Biochemist: The target is an aldo/keto reductase, with this sequence: MTCPPGGSLLVAGKTVSRLGLGTMRLAGPGNWGAPPDPAAALRLLRTAVGEGGVTHIDTADAYGPHTVEELIRRALHPYGDDLLVATKVGLIRPGPGVYEPLCRPAHLRHAVEASLRRLGCERLSLCYLHRVDAAVPLGDQLGALTDLRDEGKIAHIGLSRVSVEEIDRARALTPIAAVQNPMNLAQAHDEALEHCRRAHIPYVAYRPLGKGRLIGEGLPRVLGRLLDLGPHVALIPGTTREDHLLQLVRAARAARPAPPA

The starting binder is this nanobody: QVQLQESGGGLVQAGGSLRLSCAASGTIDSDDAMGWYRQAPGKEREFVAAIFWGGITGYADSVKGRFTISRDNAKNTVYLQMNSLKPEDTAVYYCAVDRDGDFEYLEDAYWGQGTQVTVSS

Co-folded model of the target and the binder:
Amino acid sequence: MTCPPGGSLLVAGKTVSRLGLGTMRLAGPGNWGAPPDPAAALRLLRTAVGEGGVTHIDTADAYGPHTVEELIRRALHPYGDDLLVATKVGLIRPGPGVYEPLCRPAHLRHAVEASLRRLGCERLSLCYLHRVDAAVPLGDQLGALTDLRDEGKIAHIGLSRVSVEEIDRARALTPIAAVQNPMNLAQAHDEALEHCRRAHIPYVAYRPLGKGRLIGEGLPRVLGRLLDLGPHVALIPGTTREDHLLQLVRAARAARPAPPA
Amino acid sequence: QVQLQESGGGLVQAGGSLRLSCAASGTIDSDDAMGWYRQAPGKEREFVAAIFWGGITGYADSVKGRFTISRDNAKNTVYLQMNSLKPEDTAVYYCAVDRDGDFEYLEDAYWGQGTQVTVSS
Repeated sequence: MTCPPGGSLLVAGKTVSRLGLGTMRLAGPGNWGAPPDPAAALRLLRTAVGEGGVTHIDTADAYGPHTVEELIRRALHPYGDDLLVATKVGLIRPGPGVYEPLCRPAHLRHAVEASLRRLGCERLSLCYLHRVDAAVPLGDQLGALTDLRDEGKIAHIGLSRVSVEEIDRARALTPIAAVQNPMNLAQAHDEALEHCRRAHIPYVAYRPLGKGRLIGEGLPRVLGRLLDLGPHVALIPGTTREDHLLQLVRAARAARPAPPA
Repeated sequence: QVQLQESGGGLVQAGGSLRLSCAASGTIDSDDAMGWYRQAPGKEREFVAAIFWGGITGYADSVKGRFTISRDNAKNTVYLQMNSLKPEDTAVYYCAVDRDGDFEYLEDAYWGQGTQVTVSS
């Protein structure tokens, strides 16, 4: 029985490793275009899910754009029942270095349907609203995702980069299965962390190690402290290097060793 | 802890050229993204150009072929060569550094004070 790195957490109806993998860096510099080394990126994804025991892969249609979702399909399809592949819609890429919310209902529908094709699935297990679009009423944005859930195209809806107030407004409209916000030990606390704990909502910390990749002896302690922020916390650090991925996995297992048999 | 100082702005006739410089102080590594944004009066700040790790560059469509971004890693300095300037290029130009390397969250980037570029017809 493989010990899930970082322990286990129920997210969007699946019990997954609390150490996941963020995939934005696989698009290469500027999060723009095809992976610079596609074979290495495929090996990285396969190693994470295989040897690494990672069962939470986080992506977005904005990554590349689109090219990371395509890469994930090539690496991991057909997806096992225990693997959560989460994606995001509602943030478009007009060019390198440019990110724009676009959450009109027609766009969200087209984006979700395109993600289904790119990932090779009939239902997104977890689809985040990537960024709330201030130009569109929240009910319209979430209504579009709710309609797609009712059609069987999305199983669970999440929110990315949101405040407590936005979480509460969204929950009044539809169940929210996960919240994804920036979190690392060097920066200020996020009020949404404790709010999600009280509401029994998984909190997915992205860029949990910040800039600069920690390696070596300090890594288990840092990951342990991040996981100690709460039992509802999952981590999605990113890397492009297989050896770094395996160091993260080893450190997460050290921070949360399996109980004796 | 990154401080940015732009220079090289000014008044120029349409069709002319300017070269902007931005010197960064503090700790910068080769994976940091460096770039230029601009803000015309009454408009939102917009992307102009960026240089990412590995020397990969990106440009706004409105400036492609006219502007060239470059970086001197030894001096922690980024440059914007602006040729064939048009009156619509008139703006305050801001230097930015993103330690995450992608400019996804502009509120987390480090910003200079800006330098005025005015292009007369």

The structures and binding effects discussed here are all predicted, not measured.

Numbering sequentially along each chain, what does R99P in the binder's CDR3 do?

Structural biologist: Arg99 makes a backbone hydrogen bond to target Lys211. With proline, the design comes out ahead in the prediction and becomes the current lead. Pro99 rests against Lys211, and a salt bridge to target Arg207 shifts from binder Asp102 to Asp108. Stiffening the loop or removing a positive charge may help in this setting.

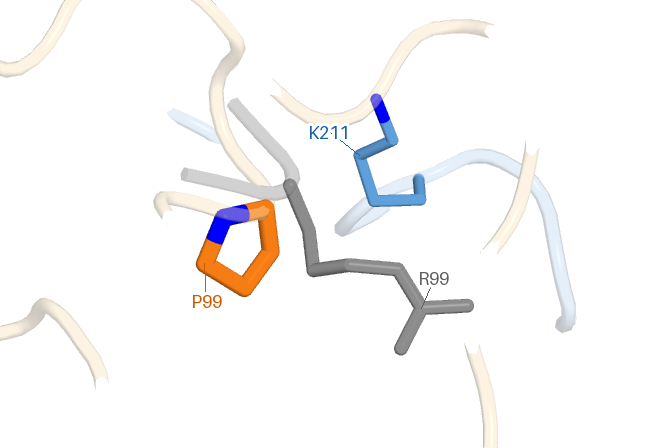
R99P beside target Lys211, with the old side chain in gray, the new one in orange and target residues in blue. The close-ups each come from a single predicted structure, whose polar contacts are dashed; the text counts only contacts that most of the models share.

Biochemist: What about F103L, also in CDR3?

Structural biologist: Phe103 only grazes target Gly97 and Tyr99. Leucine comes out behind in the prediction. It brushes the same residues, while salt bridges rearrange elsewhere. The ring may help shape the loop more than it touches the target.

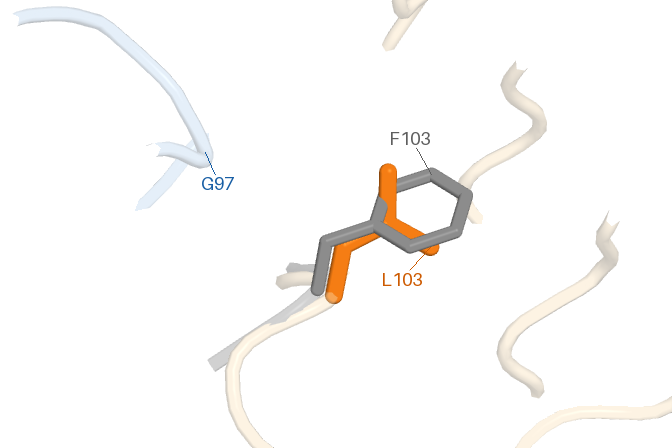
F103L with target Gly97.

Biochemist: And an acid there, F103E?

Structural biologist: This trades the ring's light contact with target Gly97 and Tyr99 for a charge, and the prediction puts it far behind. No reliable binding pose emerges. Glutamate may be a poor substitute for a ring that supports the loop.

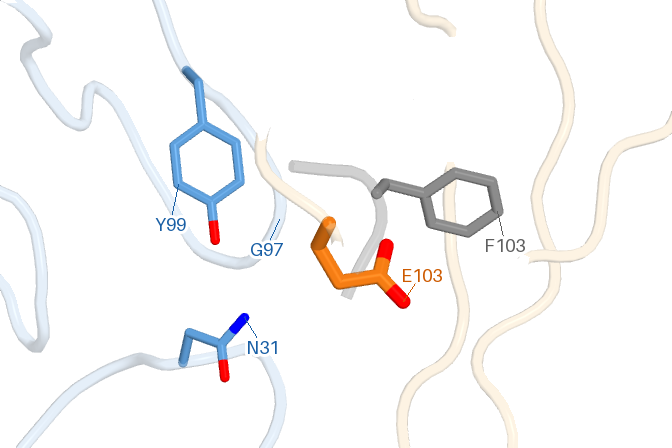
F103E with target Asn31, Gly97 and Tyr99.

Biochemist: What happens with Y105F in CDR3?

Structural biologist: Tyr105 lies against target Arg131, Arg161 and Tyr206. Without its hydroxyl, the design falls behind in the prediction. Phenylalanine keeps those neighbors, but binder Asp100 loses its backbone hydrogen bond to target Arg25 and its salt bridge to Arg207, amid other shifts. A polar group may suit this arginine-lined spot.

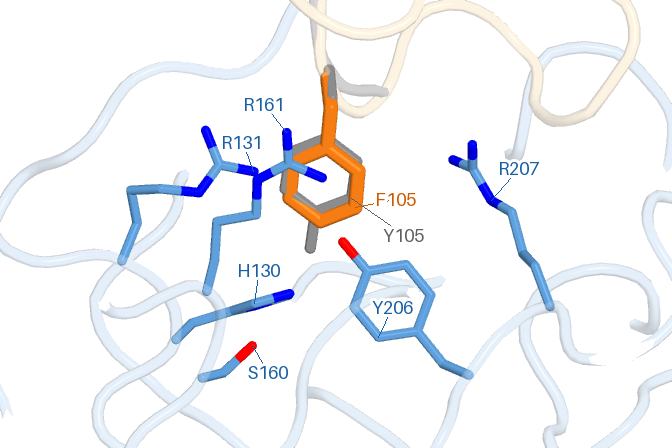
Y105F among target His130, Arg131, Ser160, Arg161, Tyr206 and Arg207.

Biochemist: How does D102V fare in the same loop?

Structural biologist: Asp102 touches target Met24 and Gly30 and hydrogen-bonds to the backbone of Gly30 and Asn31. Valine comes out level in the prediction, so we keep aspartate. It nestles against target Met24, Gly30, Asn31 and Tyr99, and that packing may offset the lost hydrogen bonds.

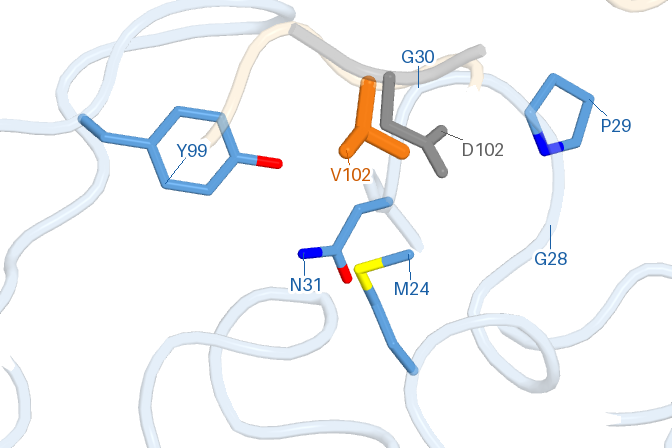
D102V with target Met24, Gly28, Pro29, Gly30, Asn31 and Tyr99.

Biochemist: In CDR2, what does W53F do?

Structural biologist: Trp53 covers target Arg25, Gly28 and Pro29. The prediction has the variant about even, and the current lead stands. Phenylalanine retains only Pro29, while binder Glu104 gains a salt bridge to target Arg131. The proline contact may be the one that matters.

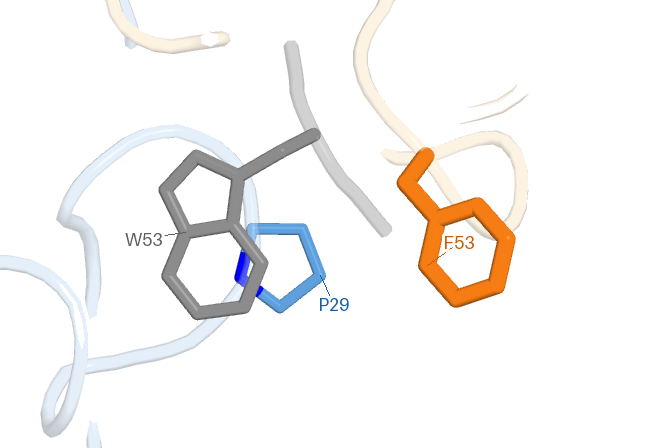
W53F near target Pro29, with the old binder laid onto the new pose.

Biochemist: And Y59G, further along CDR2?

Structural biologist: Tyr59 has no lasting contact with the target. The change comes out behind in the prediction. Glycine makes no contact either, but binder Asp100 lets go of target Arg25 and its Arg207 salt bridge, and binder Asp102 leaves target Met24. The effect seems indirect, perhaps through a loosened nanobody fold.

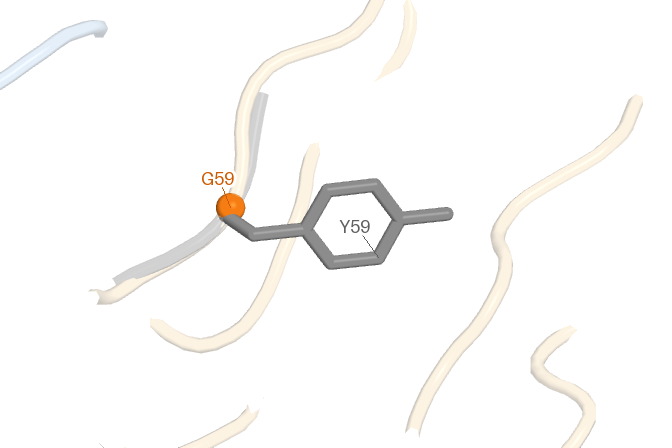
Y59G, with no target residue close enough to draw.

Biochemist: Back in CDR3, what about F103S?

Structural biologist: The ring that skims target Gly97 and Tyr99 gives way to a small polar group. This step lands far behind in the prediction, with no dependable pose. Serine probably lacks the bulk to support the loop.

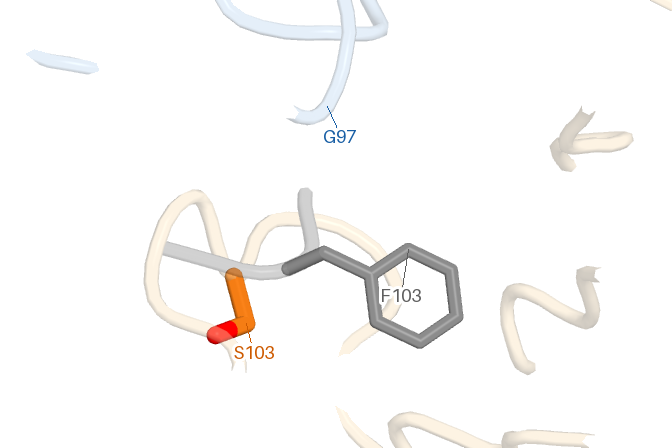
F103S near target Gly97, with the variant laid onto the earlier design's pose.

Biochemist: And F103H?

Structural biologist: Histidine replaces the phenyl ring at the edge of target Gly97 and Tyr99. It comes out behind in the prediction, though by less than serine, and its pose is uncertain. A smaller, more polar ring may be only a partial substitute.

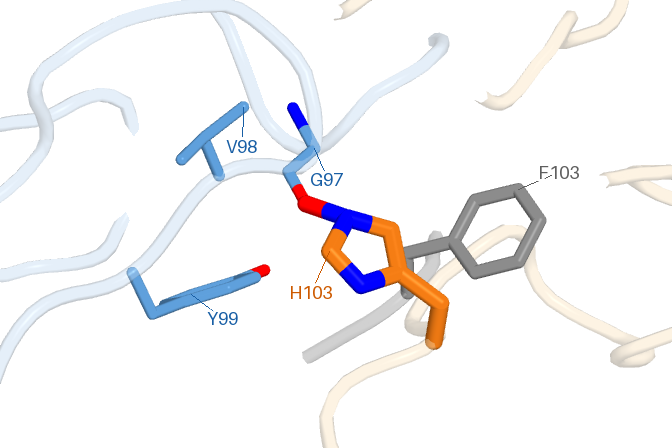
F103H with target Gly97, Val98 and Tyr99.

Biochemist: What does Y105Q do?

Structural biologist: It removes the ring lying against target Arg131, Arg161 and Tyr206. The result is neither ahead nor behind in the prediction, so tyrosine stays. Glutamine touches target Pro182 and Tyr206, and binder Asp102 and Glu104 gain salt bridges as some other contacts lapse. Taken with Y105F, this suggests polarity matters more here than a ring.

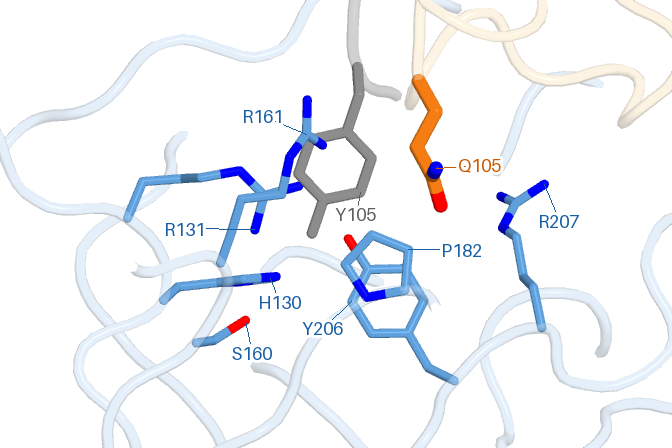
Y105Q among target His130, Arg131, Ser160, Arg161, Pro182, Tyr206 and Arg207.

Biochemist: How about F103I?

Structural biologist: A branched hydrophobic group takes over from the ring bordering target Gly97 and Tyr99. The design drops far behind in the prediction and finds no trustworthy pose. Hydrophobicity alone seems insufficient; the loop may need phenylalanine's flat shape too.

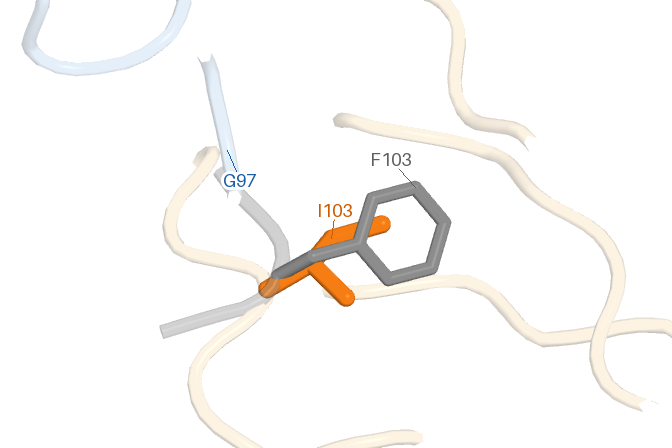
F103I with target Gly97.

Biochemist: What happens with I56F in CDR2?

Structural biologist: Ile56 sits against target Pro29. Phenylalanine comes out far ahead in the prediction and joins Pro99 in the current lead. Its partner is still Pro29, and no other contacts change. Aromatic faces stack well on proline rings, so a closer fit is the likely reason.

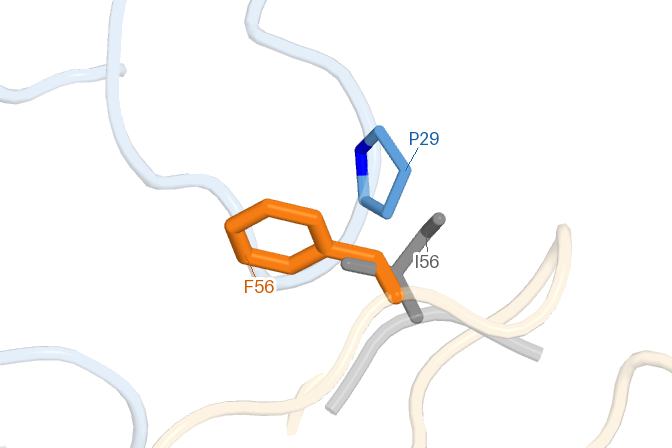
I56F against target Pro29.

Biochemist: And next door, G55D?

Structural biologist: Gly55 makes no persistent contact with the target. The prediction places aspartate ahead, and it enters the current lead. Asp55 has no steady partner either, while binder Phe47 loses target Gly97 and binder Pro99 stops resting on target Lys211. The contacts don't explain the gain, though long-range attraction to this positively charged site could contribute.

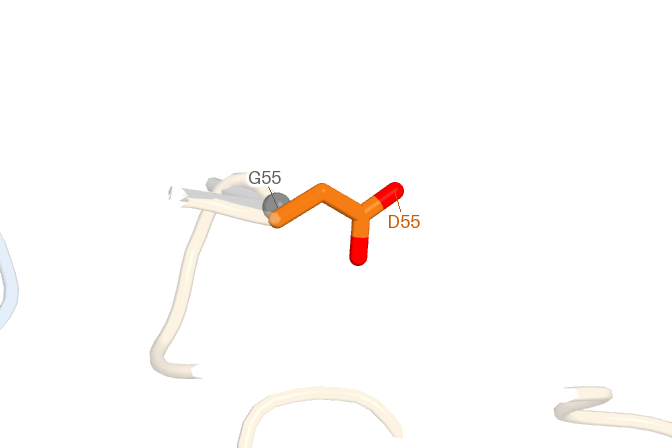
G55D, with no target residue near enough to show.

Biochemist: What does the reversal P99R do in this background?

Structural biologist: Pro99 now makes a backbone hydrogen bond to target Arg213. Arginine comes out level in the prediction, so proline remains. Arg99 makes backbone hydrogen bonds to target Lys211 and Arg213 and leans on Arg213, bringing like charges together. Those effects may cancel, and proline's earlier advantage appears to depend on context.

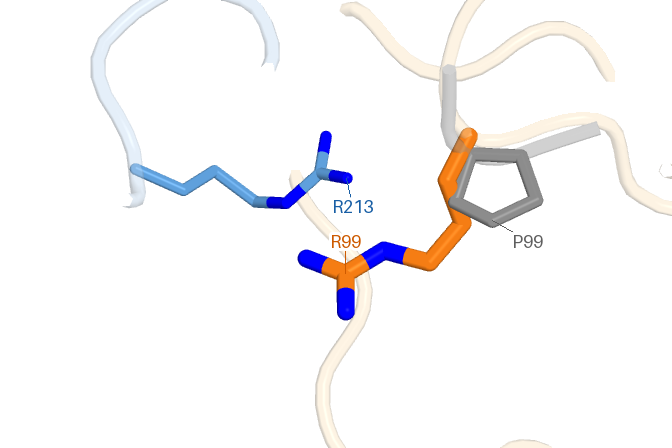
P99R beside target Arg213.

Biochemist: In CDR1, how does D29W fare?

Structural biologist: Asp29 makes only glancing contact with target Arg213. The variant ties with the current lead in the prediction and isn't kept. Tryptophan lies along Arg213, and binder Pro99 gains a backbone hydrogen bond to target Lys211. The new packing may just make up for the lost negative charge.

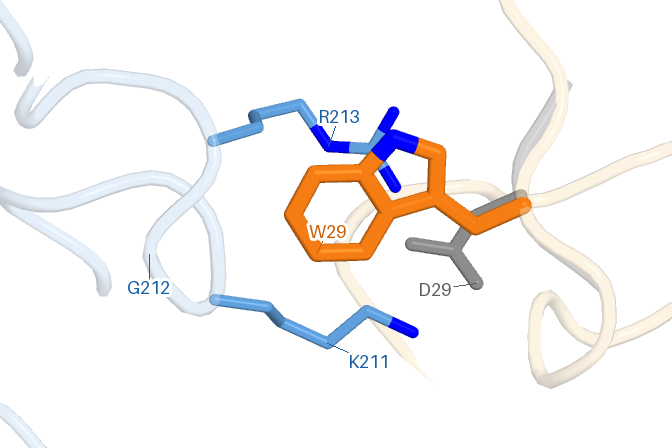
D29W with target Lys211, Gly212 and Arg213.

Biochemist: And A33R in that loop?

Structural biologist: Ala33 just reaches target Lys211. Arginine comes out far behind in the prediction. It sits close to target Arg25, and repulsion between them probably outweighs a new salt bridge from binder Asp29 to target Lys211. Its bulk may also hurt.

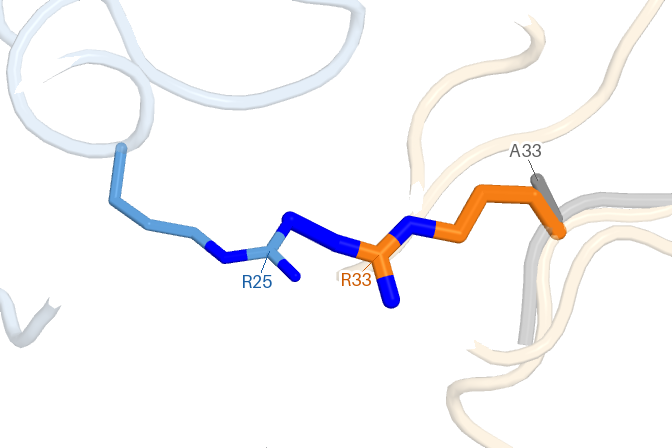
A33R near target Arg25.

Biochemist: Which design is best overall?

Structural biologist: The one carrying R99P, I56F and G55D, which comes out far ahead of the start in the prediction and has a confidently modelled interface: QVQLQESGGGLVQAGGSLRLSCAASGTIDSDDAMGWYRQAPGKEREFVAAIFWGDFTGYADSVKGRFTISRDNAKNTVYLQMNSLKPEDTAVYYCAVDPDGDFEYLEDAYWGQGTQVTVSS

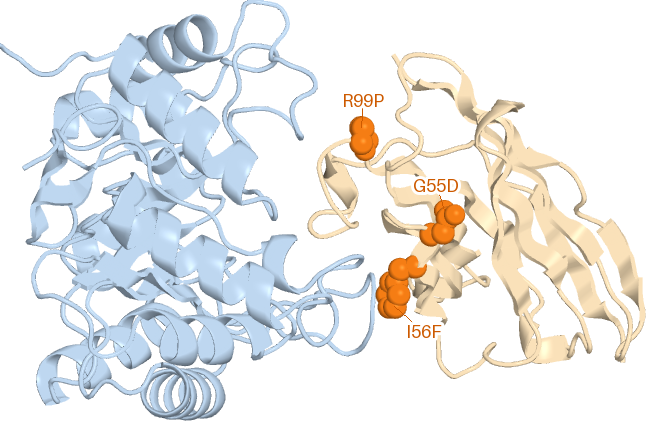
The whole final complex, with the target pale blue, the binder pale orange and side chains that differ from the start as orange spheres.

Biochemist: So what does this target want from a binder?

Structural biologist: The predictions favor aromatic side chains over the target's Pro29 loop, supplied by binder Phe52, Trp53 and especially Phe56; phenylalanine also serves at 53. Binder Tyr37 and Phe47 hold the neighboring target loop at Gly97 and Val98.

They also favor acids facing the target's arginines. Binder Asp32 and Asp100 pair with target Arg213, binder Glu104 with target Arg207, and binder Glu107 and Asp108 with target Arg161, although these pairings shift between variants. Binder position 105 does best with a polar group, from tyrosine or glutamine. Aspartate is preferred to glycine at 55, and proline helps at 99 in the starting background, while 29 and 102 tolerate the hydrophobic swaps tried.

The predictions argue against putting arginine at binder position 33, near target Arg25, stripping Tyr105 of its hydroxyl, or reducing Tyr59 to glycine. Above all, they favor keeping binder Phe103: it has little contact with the target, yet every replacement tried comes out behind.